The target was a PqqD family protein from Myxococcia, possibly a single domain of it.

Target sequence: MGTAMPEVSDRRVPRRKDTLTHEVTDTDEVVIYDSNGPQLLVLNDMAAGIWLMIDGKRTIDDITGEIVNHVEAECATVTRDVLAFLGQLEQRKLIAWQEAT

Starting antibody Fv, with heavy (HC) and light (LC) chains each numbered sequentially: VH: QVQLVQSGAEMKKPGSSVKVSCKASGGTLNDRIVDWVRQAPGQGLEWMGGINTKDGTTKYAEKFQGRLTITADRATNTAYMELSSLRFEDTAIYYCARGLLKFTKSYNMVYWGQGTLVTVSS VL: DIVMTQSPLSLPVTPGEPASISCRSNQSLVKNGVSSFLNWYLQRPGQSPQVLIYFITNRFPGVPDRFSGSGSGTDFTLKISRVEAEDVGVYYCMQSVQLPVTFGPGTKVDIK

All structures and changes in binding described here came from prediction, not from measurement.

## HC S106N and LC F55D

The starting design served as the first template. HC S106, in CDR-H3, only grazed target H70, while LC F55, in CDR-L2, packed against target M53 and H70 and hydrogen-bonded through its backbone to R58. The calculation disfavored the double mutant. No reliable pose emerged, so any explanation is tentative, but replacing a ring with a carboxylate beside methionine probably sacrificed nonpolar packing.

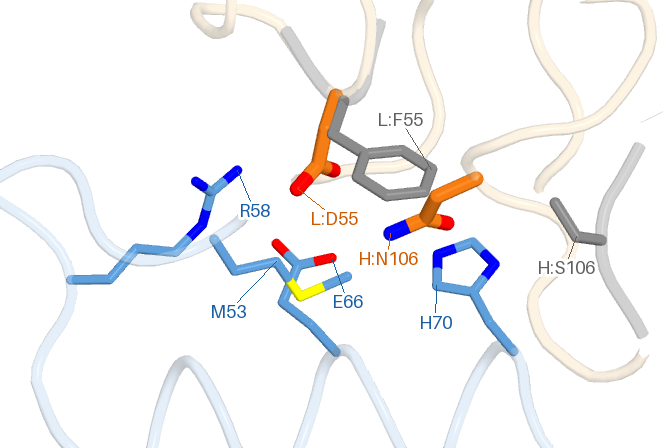
LC F55D and HC S106N, laid onto the template's pose near target M53, R58, E66 and H70, with old side chains gray, new ones orange and target residues blue. Here and below, any dashes link polar atoms that lie close in one sampled model; some don't hold up in repeat predictions, and the text doesn't count them.

## HC G99K and LC N32H

HC G99 had no persistent contact with the target, and LC N32, in CDR-L1, hydrogen-bonded to target N69. This pair was disfavored, and the template stayed. The complex could not be modelled with confidence. Lysine may have strained CDR-H3, or histidine may have missed the bond to N69.

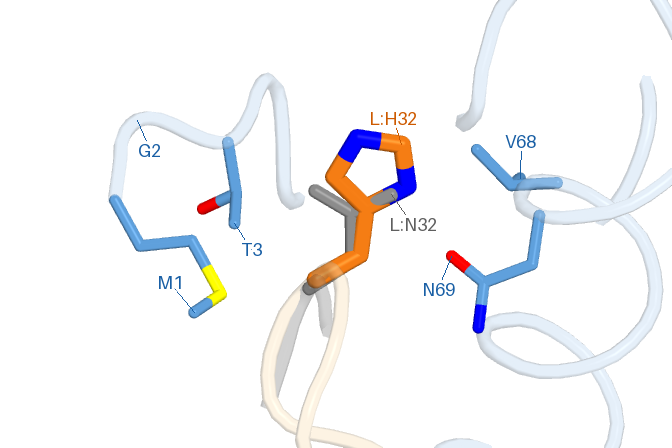
LC N32H, with target V68, N69 and M1 to T3.

## HC K102F and LC V34H

HC K102, in CDR-H3, brushed target D45, and LC V34, in CDR-L1, rested on the target helix at G65 and E66. The calculation favored this mutant, which became the template.

HC F102 packed against target D28, D45, A48 and G49, and LC H34 extended its position's reach to D62. Alanine and glycine leave room on a helix surface that a flat ring can plausibly cover, while histidine may suit the acidic patch. Neither edit was tested alone, so the credit belonged to the pair.

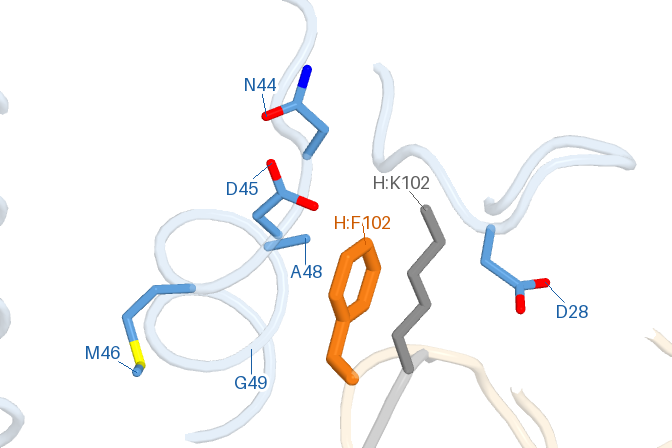
HC K102F, with target D28, D45, A48 and G49.

## HC L101V

HC L101 packed on target D28 and hydrogen-bonded to it through the backbone. The mutant came out about even in the calculation, and leucine was retained. Valine preserved both interactions, suggesting that the main chain and a modest aliphatic group sufficed here.

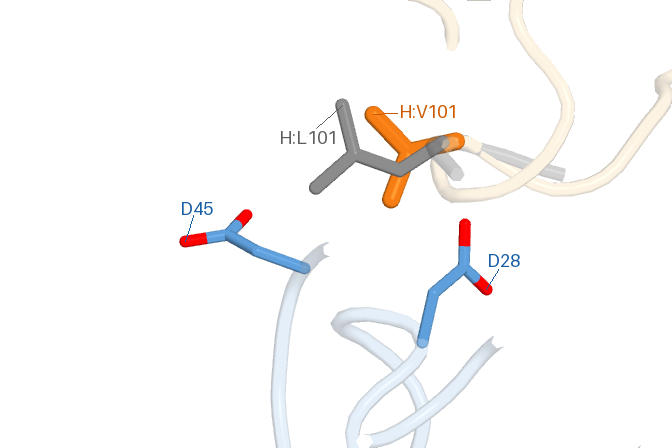
HC L101V, with target D28 and D45.

## HC Y111L and LC Y54D

HC Y111, at the end of CDR-H3, lay in faint contact with target V24, T25 and D28, and framework LC Y54 skimmed target L52. Replacing both tyrosines was disfavored by the calculation, so both stayed.

Neither new residue held a contact, and LC N58 lost its hydrogen bonds to target R58 and the L52 backbone. The rings may have mattered by bracing their neighbors.

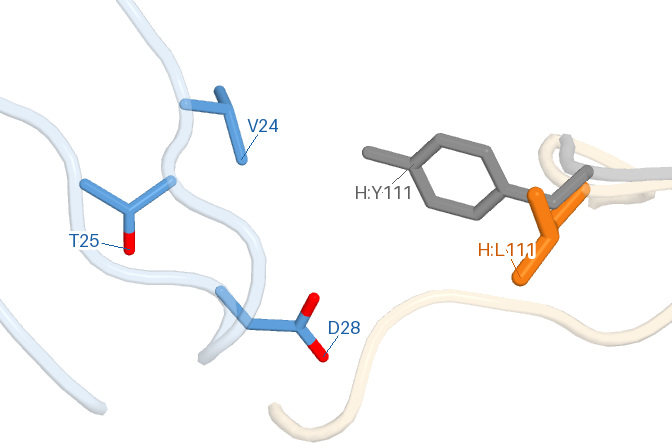
HC Y111L, with target V24, T25 and D28.

## LC F60W

LC F60, in CDR-L2, made no lasting contact with the target. The calculation strongly favored the mutant, and it took over as the template.

Tryptophan packed on V24 in a target strand. HC L100 also settled against target D28, and LC Y54 now packed on target L52 and hydrogen-bonded to its backbone, although LC S35 lost a backbone bond to E66. The larger indole probably reached a hydrophobic surface that phenylalanine could not, seating the surrounding residues more closely.

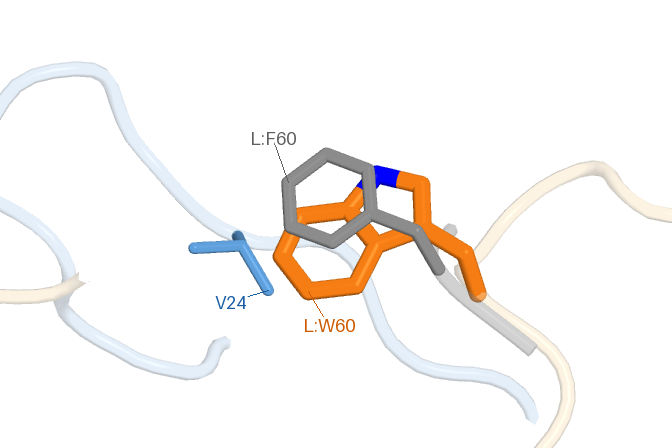
LC F60W, with target V24.

## LC F55G

LC F55 covered target M53 and H70, with its backbone bonded to target R58. Removing the side chain was disfavored, and the template was unchanged.

Glycine kept the backbone bond but lost the packing, and LC S36 no longer hydrogen-bonded to target H70. A new bond from LC T57 to target R58 evidently did not compensate. This single edit pointed to the ring itself as valuable, consistent with the earlier aspartate mutant.

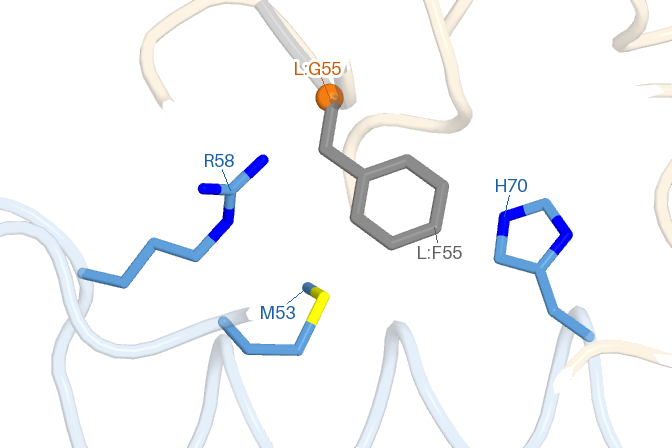
LC F55G, with target M53, R58 and H70.

## LC H34V and LC F37H

In this template, LC H34 packed on target D61, G65 and E66, and LC F37, also in CDR-L1, lay against N69 and H70. The mutant was heavily disfavored by the calculation and was dropped.

The restored valine still touched the helix, at target D62, G65 and E66, while LC H37 kept H70 but lost N69. A smaller, more polar ring may have covered the helix end less well, though the reversion could also have contributed.

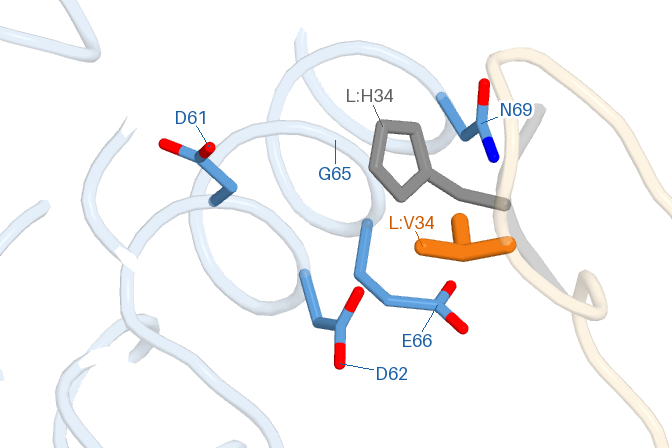
LC H34V, with target D61, D62, G65, E66 and N69.

## HC F102R and LC F37H

HC F102 by now sat between two target helices, touching D45, M46, G49, I67 and V71, while LC F37 packed on target N69 and H70. The calculation disfavored this combination by a wide margin, and both phenylalanines remained.

Arginine formed a salt bridge with target D45 and kept V71, but gave up M46, G49 and I67. LC H37 again lost N69. An exposed ion pair seemed a poor trade for hydrophobic burial, although LC F37H, common to this mutant and the previous one, could explain much of both losses.

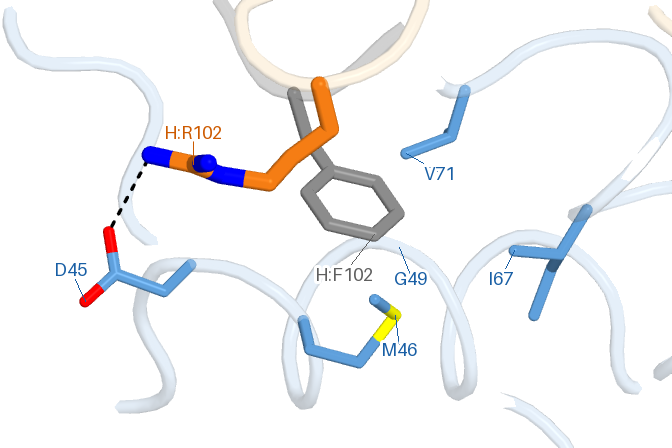
HC F102R, with target D45, M46, G49, I67 and V71.

## LC S36R

LC S36, in CDR-L1, packed against target E66 and H70 and hydrogen-bonded to H70. Arginine here was disfavored by the calculation, so serine stayed.

The new side chain packed only on H70 and made no salt bridge with E66. LC N32 lost its bond to target N69, and LC H34 slipped off E66 while gaining a backbone bond to N69. The long side chain probably displaced the loop from a spot that fitted a small hydroxyl.

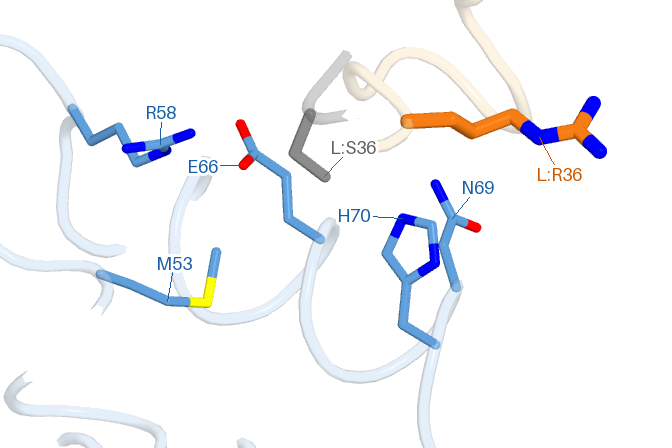
LC S36R, with target M53, R58, E66, N69 and H70.

## HC L100Q and HC L101Q

Both CDR-H3 leucines packed on target D28, and HC L101 also made a backbone hydrogen bond to it. The calculation disfavored the glutamines, and neither was kept.

HC Q100 left D28 and only brushed target L52, while HC Q101 kept its packing but lost the bond. HC F103 and LC Y54 also lost their hold on target L52. Since valine had been tolerated at HC position 101, this stretch seemed to prefer aliphatic side chains to polar ones.

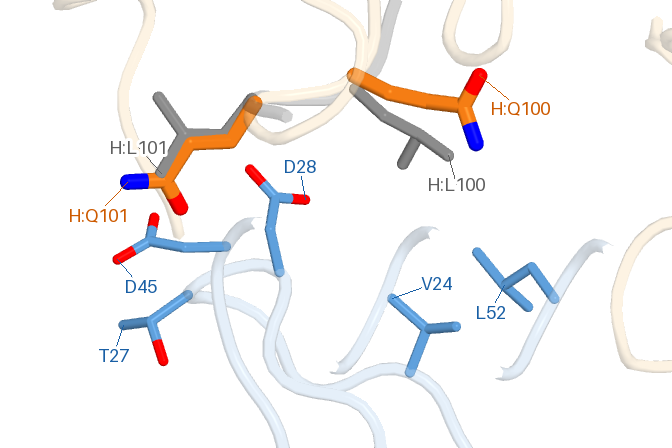
HC L100Q and L101Q, with target V24, T27, D28, D45 and L52.

## HC F103R and LC Y54F

HC F103, in CDR-H3, packed on target G49, L52 and H70, and LC Y54 both packed on L52 and hydrogen-bonded to its backbone. This mutant was strongly disfavored, leaving the template in place.

Arginine made only glancing contact with target V71. LC F54 still touched L52 but, lacking the hydroxyl, made no hydrogen bond. Heavy-chain contacts with target D26 and D28 were lost too. A charge in place of a hydrophobic anchor may have unseated CDR-H3, though the missing hydroxyl could share the blame.

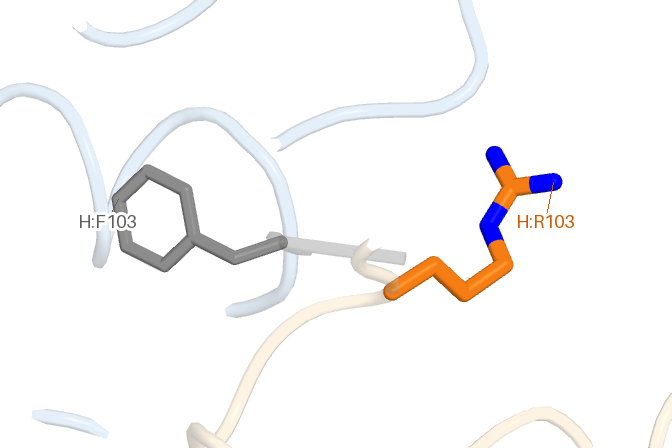
HC F103R, with the template laid onto the mutant's pose and no target residue close enough to draw.

## HC T104N and HC V110I

In CDR-H3, HC T104 made a backbone-to-backbone hydrogen bond with target H70, whereas HC V110 had no regular target contact. The pair was favored by the calculation and became the new template.

Asparagine kept the same bond, and isoleucine stayed clear of the target, so the contacts did not explain the gain. Better support for the loop's conformation was one possibility.

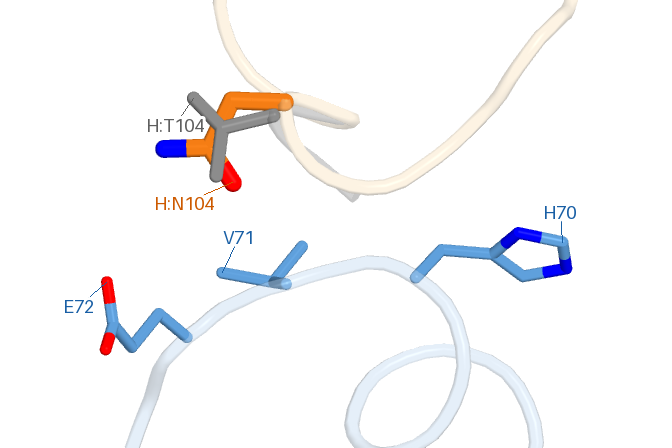
HC T104N, with target H70, V71 and E72.

## LC S36A and LC N58S

LC S36 hydrogen-bonded to target E66 and H70 and packed on E66. LC N58, in CDR-L2, bonded to target R58 and the backbones of L52 and I54. The calculation disfavored the mutant, and it was set aside.

Alanine retained only a backbone bond to H70, while LC S58 kept L52 and R58 but missed I54. Both edits thinned the polar network, which probably accounted for the decline.

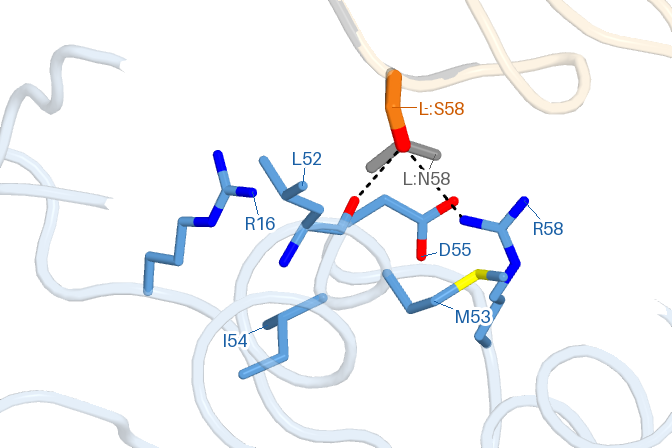
LC N58S, with target L52, I54, R58 and their neighbors.

## HC N104Y and LC N58Y

HC N104 paired its backbone with that of target H70, and LC N58 linked target L52, I54 and R58. The two tyrosines were sharply disfavored by the calculation and were not carried forward.

HC Y104 traded its H70 bond for packing on target V71 and a bond to the E72 backbone. LC Y58 packed on target H22 and L52 and bonded to H22, abandoning the asparagine's hydrogen bonds, while LC Y54 lost L52. The bulky rings apparently made new contacts at the expense of better-fitting ones.

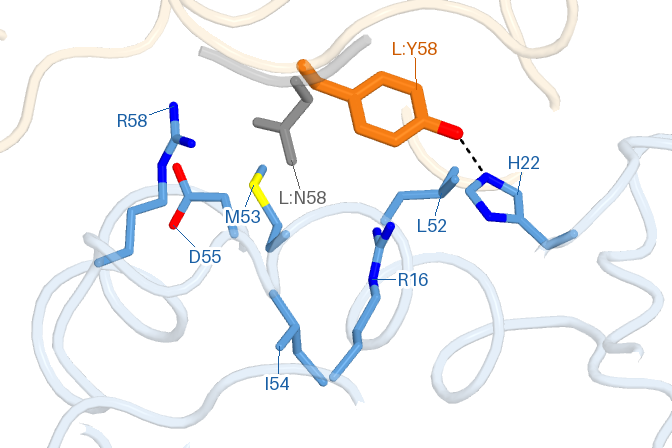
LC N58Y, with target H22, L52, I54, R58 and their neighbors.

## LC H34Y

LC H34 hydrogen-bonded to target D62 and packed on G65 and E66. The calculation found little to choose between mutant and template, so histidine stayed. Tyrosine bonded to target D61 instead and packed on D61, D62, G65 and E66. Either polar ring seemed able to cover the helix and reach an aspartate.

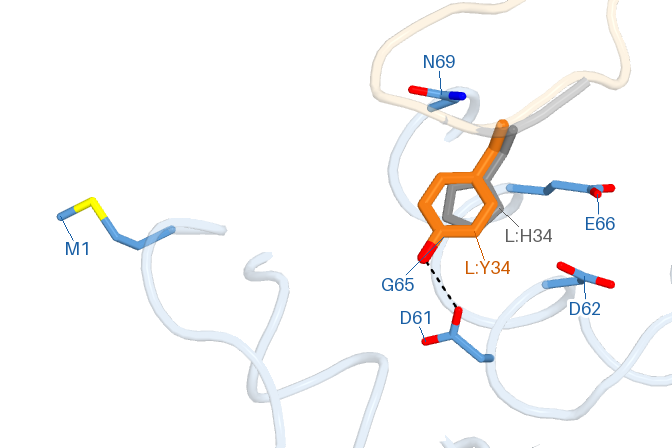
LC H34Y, with target D61, D62, G65 and E66.

## What the target wants

The best design carried HC K102F, T104N and V110I with LC V34H and F60W. It was strongly favored over the starting design by the calculation, and its interface was modelled with confidence.

Final sequence: VH: QVQLVQSGAEMKKPGSSVKVSCKASGGTLNDRIVDWVRQAPGQGLEWMGGINTKDGTTKYAEKFQGRLTITADRATNTAYMELSSLRFEDTAIYYCARGLLFFNKSYNMIYWGQGTLVTVSS VL: DIVMTQSPLSLPVTPGEPASISCRSNQSLVKNGHSSFLNWYLQRPGQSPQVLIYFITNRWPGVPDRFSGSGSGTDFTLKISRVEAEDVGVYYCMQSVQLPVTFGPGTKVDIK

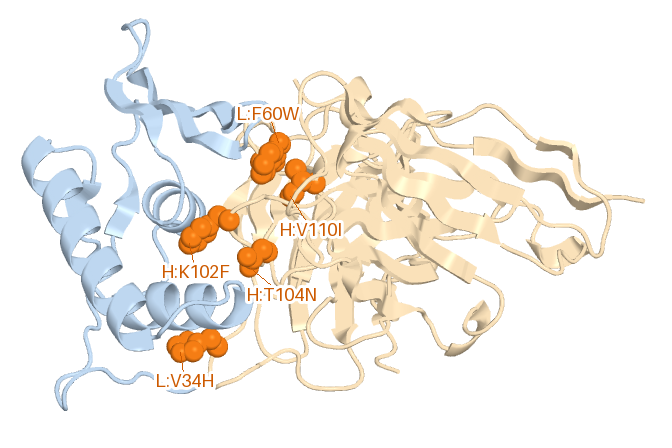
The whole final complex, with the target pale blue, the binder pale orange and side chains that differ from the start as orange spheres.

The predictions favor aromatic cover for the target's helices: HC F102 against M46, G49, I67 and V71, HC F103 against G49, L52, M53 and H70, LC F55 against M53 and H70, and LC F37 against N69 and H70. Tryptophan at LC position 60, reaching target V24, gave the clearest gain from a single edit, and the evidence for keeping LC F55 was also direct. Most other preferences rest on paired edits.

Around these rings, the predictions favor compact hydrogen-bonding residues at LC N32, LC S36, LC N58 and HC N104, tyrosine at LC position 54, and histidine or tyrosine at LC position 34. Target D28 was held by aliphatic residues at HC positions 100 and 101 and by salt bridges from HC R32 and R98, which were never varied. The changes to avoid are charged or truncated side chains in place of the rings, polar replacements for the CDR-H3 leucines, and bulk where small polar residues already fit. Despite the target's acidic surface, no mutant that added arginine or lysine improved predicted binding.